# Redesigning a nanobody against a thioredoxin family protein

The target is a thioredoxin family protein from Bacillaceae.

Target sequence: MDKVYFYTKENCSLCDDAEAFLEMFQQDYEFEIEKRDIYTNDDWLEKYHLLIPVITIKDIELDCEHVDYGTLQRTIEDNLPIRKR

Starting nanobody, numbered sequentially along the chain: QVQLQESGGGLVQPGGSLRLSCAASGSISSNTVVGWYRQAPGKQREPVAISGSGGSTYYAEPVKGRFTISRDNAQNKVYLQMNSLKPEDTAVYYCWLFRKGSGEESWGQGTQVTVSS

The predicted pose of the binder on its target:
Amino acid sequence: MDKVYFYTKENCSLCDDAEAFLEMFQQDYEFEIEKRDIYTNDDWLEKYHLLIPVITIKDIELDCEHVDYGTLQRTIEDNLPIRKR
Amino acid sequence: QVQLQESGGGLVQPGGSLRLSCAASGSISSNTVVGWYRQAPGKQREPVAISGSGGSTYYAEPVKGRFTISRDNAQNKVYLQMNSLKPEDTAVYYCWLFRKGSGEESWGQGTQVTVSS
Repeated sequence: MDKVYFYTKENCSLCDDAEAFLEMFQQDYEFEIEKRDIYTNDDWLEKYHLLIPVITIKDIELDCEHVDYGTLQRTIEDNLPIRKR
Repeated sequence: QVQLQESGGGLVQPGGSLRLSCAASGSISSNTVVGWYRQAPGKQREPVAISGSGGSTYYAEPVKGRFTISRDNAQNKVYLQMNSLKPEDTAVYYCWLFRKGSGEESWGQGTQVTVSS
């Protein structure tokens, strides 16, 4: 199953919305969400602290300036399989 | 499960305005994405406007600058202000809700909007 990496932190309203969007798309597309709290890993904190929320799909990385409902929808649709029901 | 009830649809002339309202039977204040979808005859249902509880908003390209989604978390209501309406906006408009964590999804029954001379 494909993994989508979600770099986030607590008390981040934009991160909360991004997570909700991922869960919405997970209903129609087959992928796992791996949530990564950047404050639990020094490498993630150093790399991402000014960029969160960050979502990685395959080799595409979307940061806070690019994470929105429309961009997520297109990126997921183009790269991840439709969920079989 | 949260129930959704739309109101405010109707017949309007091109260039006119309508305000759709949606009453939710439960809280929309946290972890809840709300929005409006529409379905025109012979077309797939499509998102129109989406509002995240954290402040994120999305508008479909054909409606940007003309439609405004808003929410009243205290009264559990969602609105869609539709200005400068065009015949191509004619559709059934559905209120919609998704709850983060639980995965709960709810749809209203739809309200008809017709833009015609």

All structures and binding outcomes here are computed predictions, not experimental measurements.

## Round 1: F98Y

F98Y leaves predicted binding about the same, so the starting design remains the parent. In the binder's CDR3, phenylalanine rests against target E23, M24 and Q27. Tyrosine trades Q27 for A20 and hydrogen-bonds to E23, while binder G103 loses its backbone bond to Q27. The gains and losses may cancel.

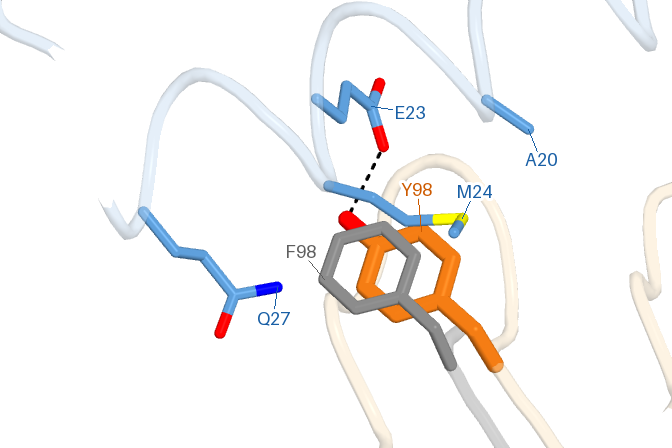
F98Y beside target A20, E23, M24 and Q27, with the old side chain gray, the new one orange and target residues blue. Dashes in these pictures mark polar contacts in a single prediction; only those that persist from model to model count as bonds in the text.

## Round 2: G101A

G101A is expected to hurt and is dropped. This CDR3 position keeps its backbone hydrogen bond to target E23, but the methyl group finds no new partner, and binder K100 stops leaning on E23. The loop may need glycine's flexibility.

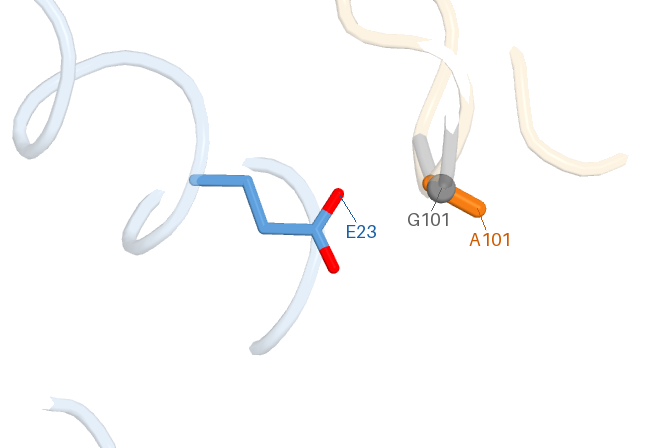
G101A beside target E23.

## Round 3: S56L/G103Y

S56L/G103Y is predicted to bind more tightly and becomes the parent. In CDR2, leucine gives up serine's side-chain hydrogen bond to target D17, but keeps the backbone bond and reaches target L14 as well as F21, a suitably hydrophobic setting. In CDR3, Y103 replaces a backbone bond to target Q27 with packing against E23 and a hydrogen bond to Q26. Either change could supply the gain, which comes despite losses elsewhere, including the bond from binder Y37 to target Y69.

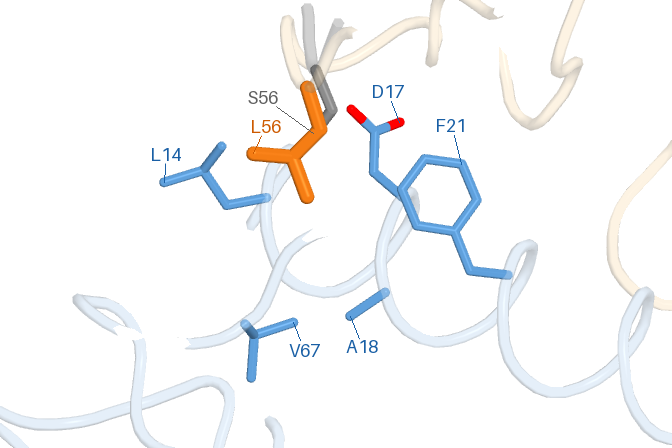
S56L among target L14, D17, A18, F21 and V67.

## Round 4: Y58N

Y58N is predicted to diminish binding sharply, and the parent stays. The CDR2 tyrosine lies against target Y69, and small, polar asparagine probably cannot replace that broad surface. The variant has no reliably predicted pose, so its contacts are unknown.

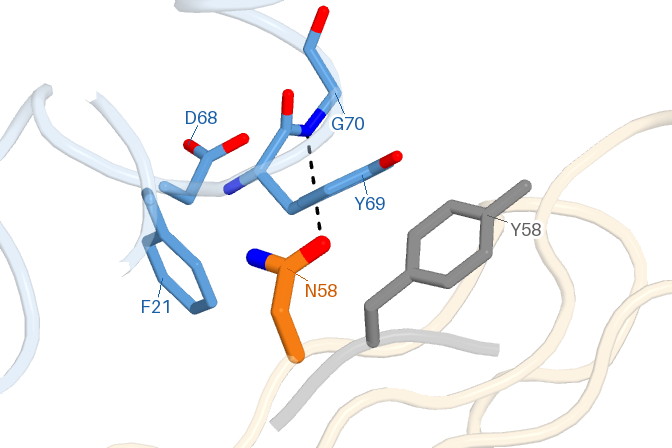
Y58N with target F21, D68, Y69 and G70.

## Round 5: S53G/K100R

S53G/K100R is predicted to bind worse and is set aside. Binder position 53 keeps its backbone bond to target D17. In CDR3, lysine forms salt bridges with target D16 and E19, whereas arginine pairs with E19 and E23. Binder G101 and Y103 lose their hydrogen bonds, although the framework gains contact with target Y69. Moving the charge along the helix may unsettle CDR3, but a cost from the glycine cannot be excluded.

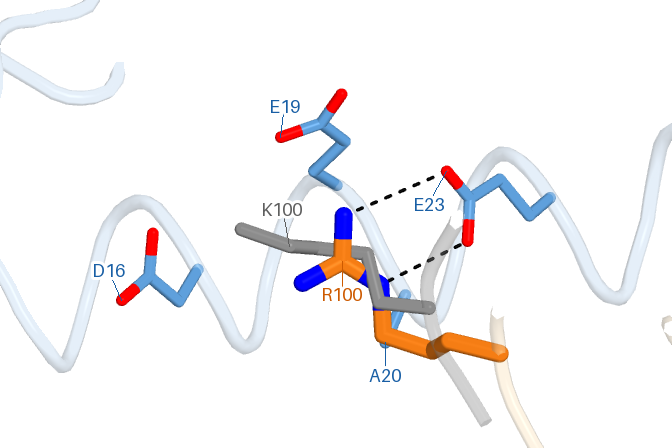
K100R facing target D16, E19, A20 and E23.

## Round 6: Y58V

Y58V is expected to hurt badly and is discarded. No dependable pose emerges. Valine is hydrophobic but short, which suggests that covering target Y69 takes size as well as nonpolar character.

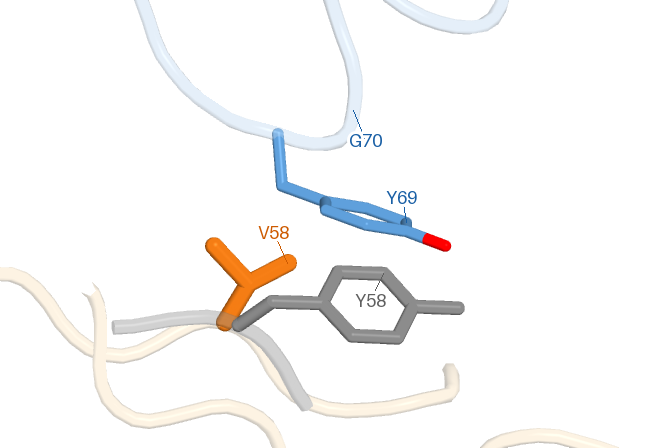
Y58V laid onto the parent's pose, near target Y69 and G70.

## Round 7: L56F/K100Y

With L56F/K100Y, the nanobody is predicted to bind far more weakly, so neither change is kept. Phenylalanine may crowd the space leucine fills by target L14, D17 and F21, and tyrosine cannot form lysine's salt bridges to target D16 and E19. The modelled complex is too uncertain to check either idea.

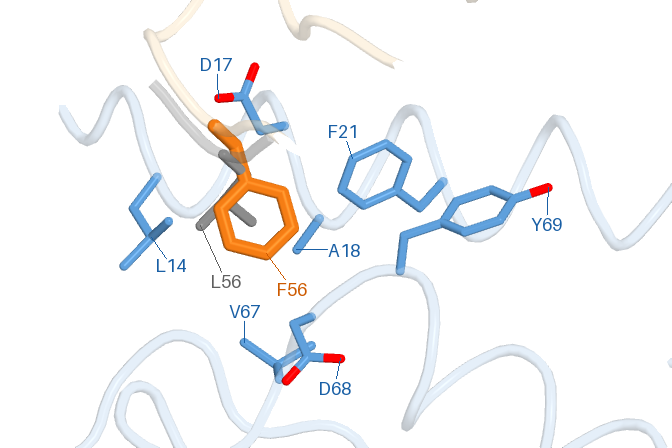
L56F with target L14, D17, A18, F21, V67, D68 and Y69.

## Round 8: K100F

K100F alone is predicted to diminish binding greatly, and lysine stays. The ring lies along target D16, E19, A20 and E23, so contact persists, but the salt bridges vanish. This acidic stretch of helix appears to need a positive partner more than extra bulk.

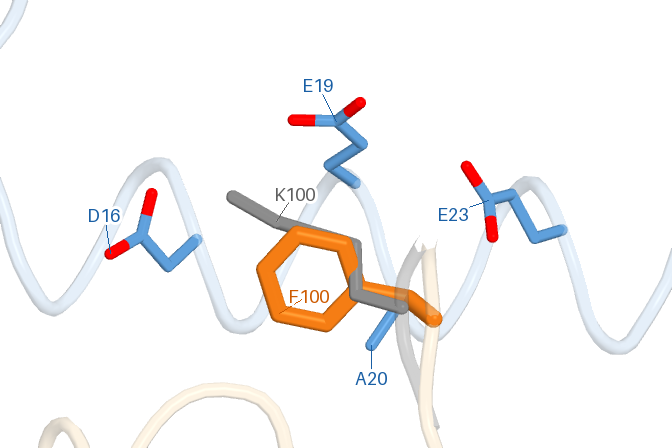
K100F facing target D16, E19, A20 and E23.

## Round 9: Y58W

Y58W is predicted to boost binding and joins the parent. Where tyrosine meets only target Y69, tryptophan also covers G70, and binder I50 gains contact with target F21. Taken with the asparagine and valine results, this points to a preference for a large, flat side chain.

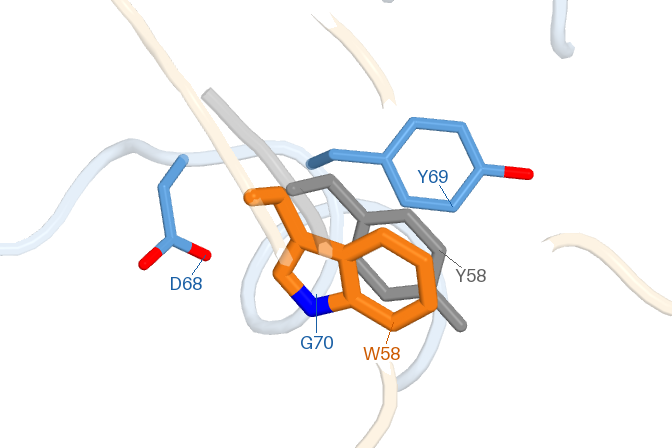
Y58W beside target D68, Y69 and G70.

## Round 10: K100R/Y103G

K100R/Y103G is expected to hurt and is not carried forward. Arginine again swaps the salt bridge with target D16 for one with E23. Returning binder position 103 to glycine removes the packing against target E23 and the bond to Q26, leaving a faint touch on Q27. Both changes plausibly cost something, though neither is isolated.

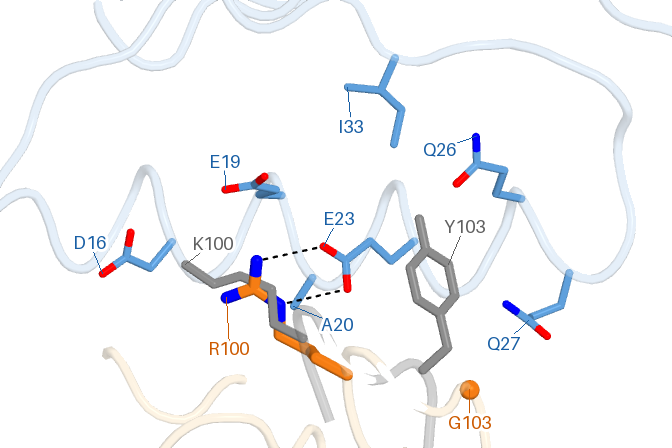
K100R/Y103G with target D16, E19, A20, E23, Q26, Q27 and I33.

## Round 11: W96T/F98Y/E105T

W96T/F98Y/E105T is predicted to bind better, and all three CDR3 changes enter the parent. T96 gives up tryptophan's contact with target M24. Y98 stays against target E23 and M24, adding contact with A20 and a hydrogen bond to E23. T105 bonds to target Q27, where glutamate has no lasting partner. Binder Y37 and P47 now engage target Y69, while binder Y103 loses its bond to target Q26.

Removing a negative charge near an acidic target may help, as may the new bond to Q27. F98Y is neutral by itself in round 1, so the gain probably depends on the other changes or on the combination.

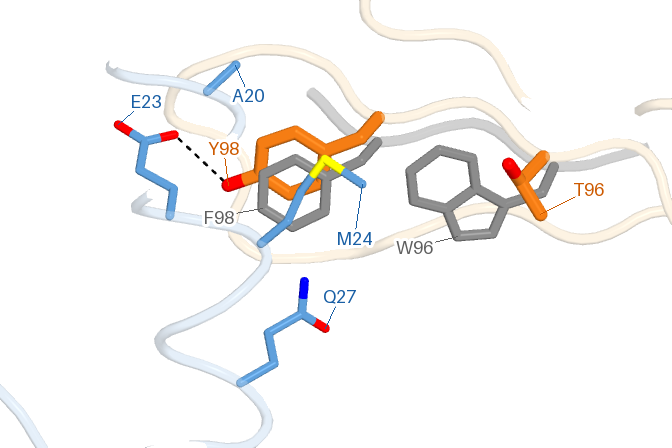
F98Y and W96T near target A20, E23, M24 and Q27.

## Round 12: S53N/Y98V/Y103K

A steep fall in predicted binding follows S53N/Y98V/Y103K, and the parent stands. N53 preserves the backbone bond to target D17, though binder L56 loses its own. V98 reaches only target M24, and K103 leaves target E23 to graze Q27. Stripping both aromatic rings from the helix is a likely cause, and the added lysine finds no salt bridge to compensate.

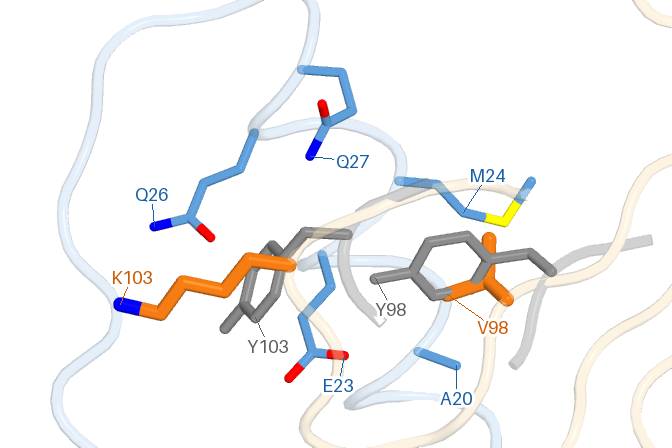
Y98V and Y103K with target A20, E23, M24, Q26 and Q27.

## Round 13: S53A/W58L

S53A/W58L is predicted to bind more weakly and is dropped. A53 keeps the backbone bond to target D17. L58 loses target G70 but touches F21, V67, D68 and Y69, and binder Y59 gains a backbone bond to Y69. Meanwhile, binder L56 leaves target L14, and binder E61 approaches the similarly negative target D68. That repulsion and the missing ring may outweigh the new contacts.

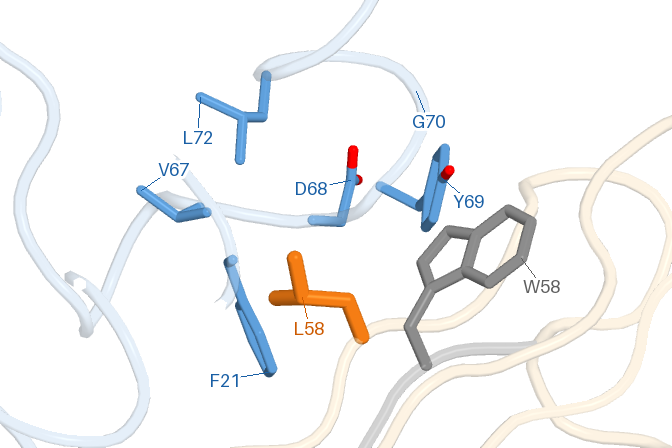
W58L among target F21, V67, D68, Y69, G70 and L72.

## Round 14: E104D/T105S

E104D/T105S is expected to make little difference, so the parent is retained. Binder E104 only brushes target Q27, and aspartate makes no steady contact. S105 keeps threonine's hydrogen bond to Q27, suggesting that the hydroxyl matters more than the methyl group.

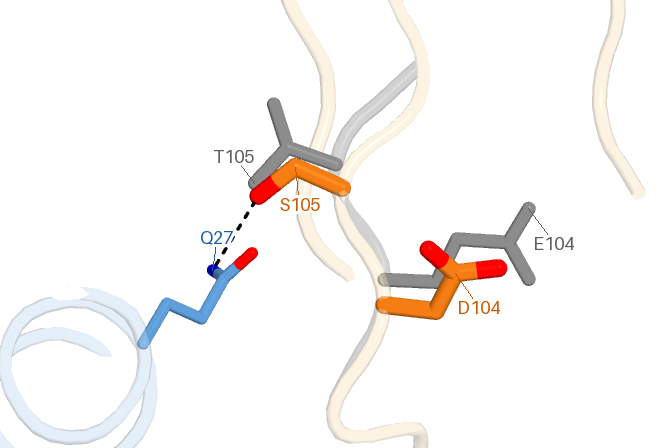
E104D/T105S near target Q27.

## Round 15: G52H/Y103L

G52H/Y103L is predicted to bind much worse and is discarded. Glycine scarcely reaches target D17, while histidine bonds to it and presses against target F21, but binder G55 loses its backbone bond to D17. L103 retains only a trace of tyrosine's contact with target E23. Crowding in CDR2, the lost CDR3 ring or both may be responsible.

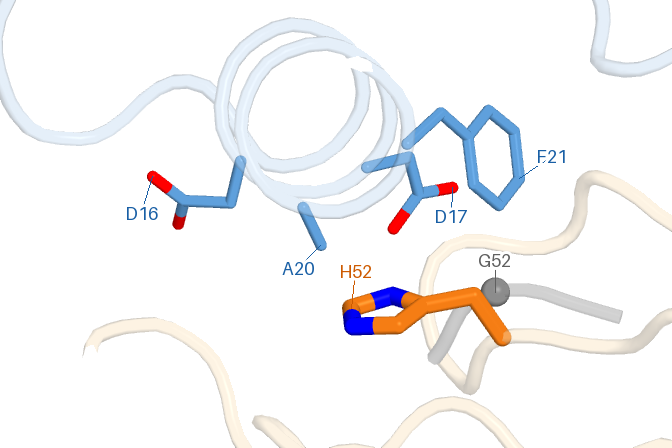
G52H beside target D16, D17, A20 and F21.

## Round 16: W58V/Y103R

W58V/Y103R is expected to hurt severely, leaving the parent in place. Valine still meets target Y69 but misses G70, and binder P47 and I50 lose contact with target Y69 and F21, respectively. R103 abandons target E23 and merely skims Q27. The result fits the earlier losses when either aromatic ring is removed.

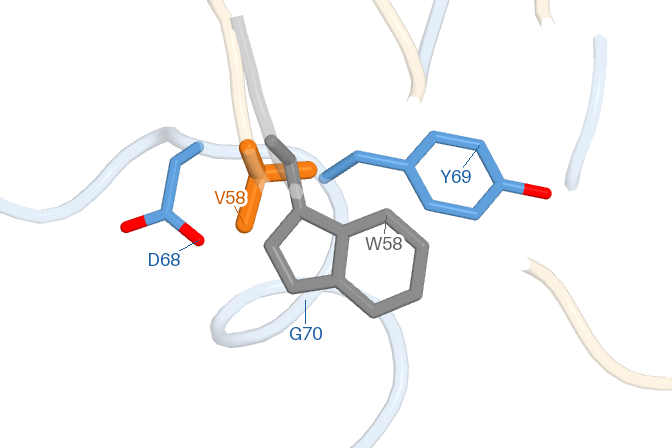
W58V beside target D68, Y69 and G70.

## Round 17: G54T/Y103H

G54T/Y103H is predicted to diminish binding and is not kept. Threonine adds contact with target S13 and a side-chain bond to D17, while H103 stays against target E23. However, binder G55 loses its bond to D17, and binder I50 and L56 part from target F21 and L14, respectively. A branched side chain may distort the CDR2 turn, though the smaller ring at 103 could also contribute.

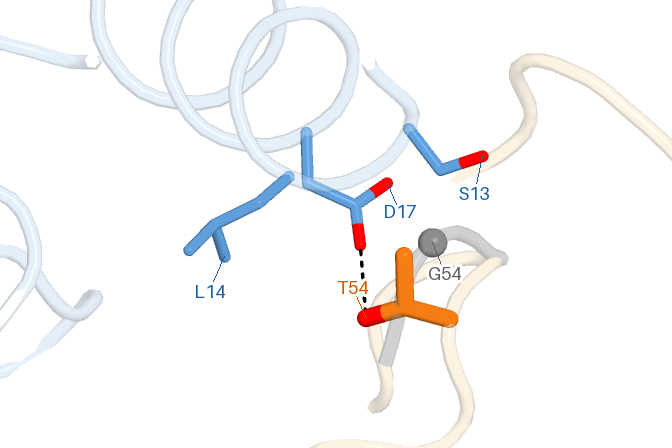
G54T near target S13, L14 and D17.

## The resulting design

The best design comes from round 11. It carries S56L/Y58W/W96T/F98Y/G103Y/E105T and is predicted to bind far better than the start, with a confidently modelled interface.

Final sequence: QVQLQESGGGLVQPGGSLRLSCAASGSISSNTVVGWYRQAPGKQREPVAISGSGGLTWYAEPVKGRFTISRDNAQNKVYLQMNSLKPEDTAVYYCTLYRKGSYETSWGQGTQVTVSS

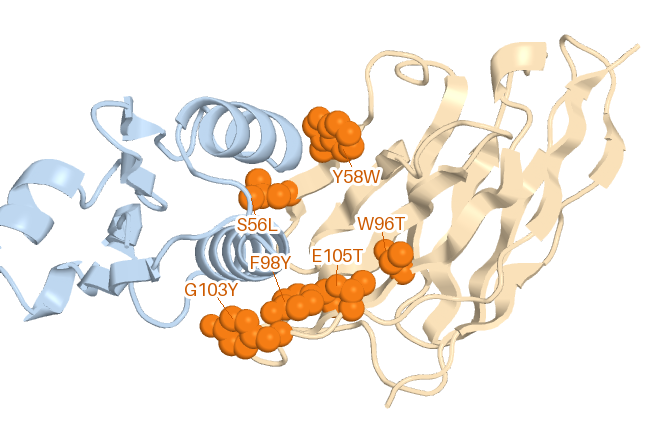
The final complex, with the target pale blue, the binder pale orange and side chains that differ from the start as orange spheres.

## What this target wants from a binder

In CDR2, the predictions favor a compact turn whose backbone, at positions 53 to 56, hydrogen-bonds to target D17. Leucine at 56 suits target L14 and F21. Position 58 calls for a large aromatic, with tryptophan the best tried, over target Y69 and G70. Binder V33, Y37, P47 and I50 support this patch around target F21, M24 and Y69.

In CDR3, they favor lysine at 100 against target D16 and E19, with glycine at 101. Tyrosines at 98 and 103 meet target E23, and a small hydroxyl side chain at 105 reaches target Q27, although these gains appear only in combined changes.

The predictions argue against small residues at 58 and an uncharged ring at 100. Designs with arginine at 100, added bulk at 52 or 54, or the ring removed at 98 or 103 also fare worse, always alongside other changes. Extra contacts are best avoided when they displace the backbone bonds or salt bridges already in place.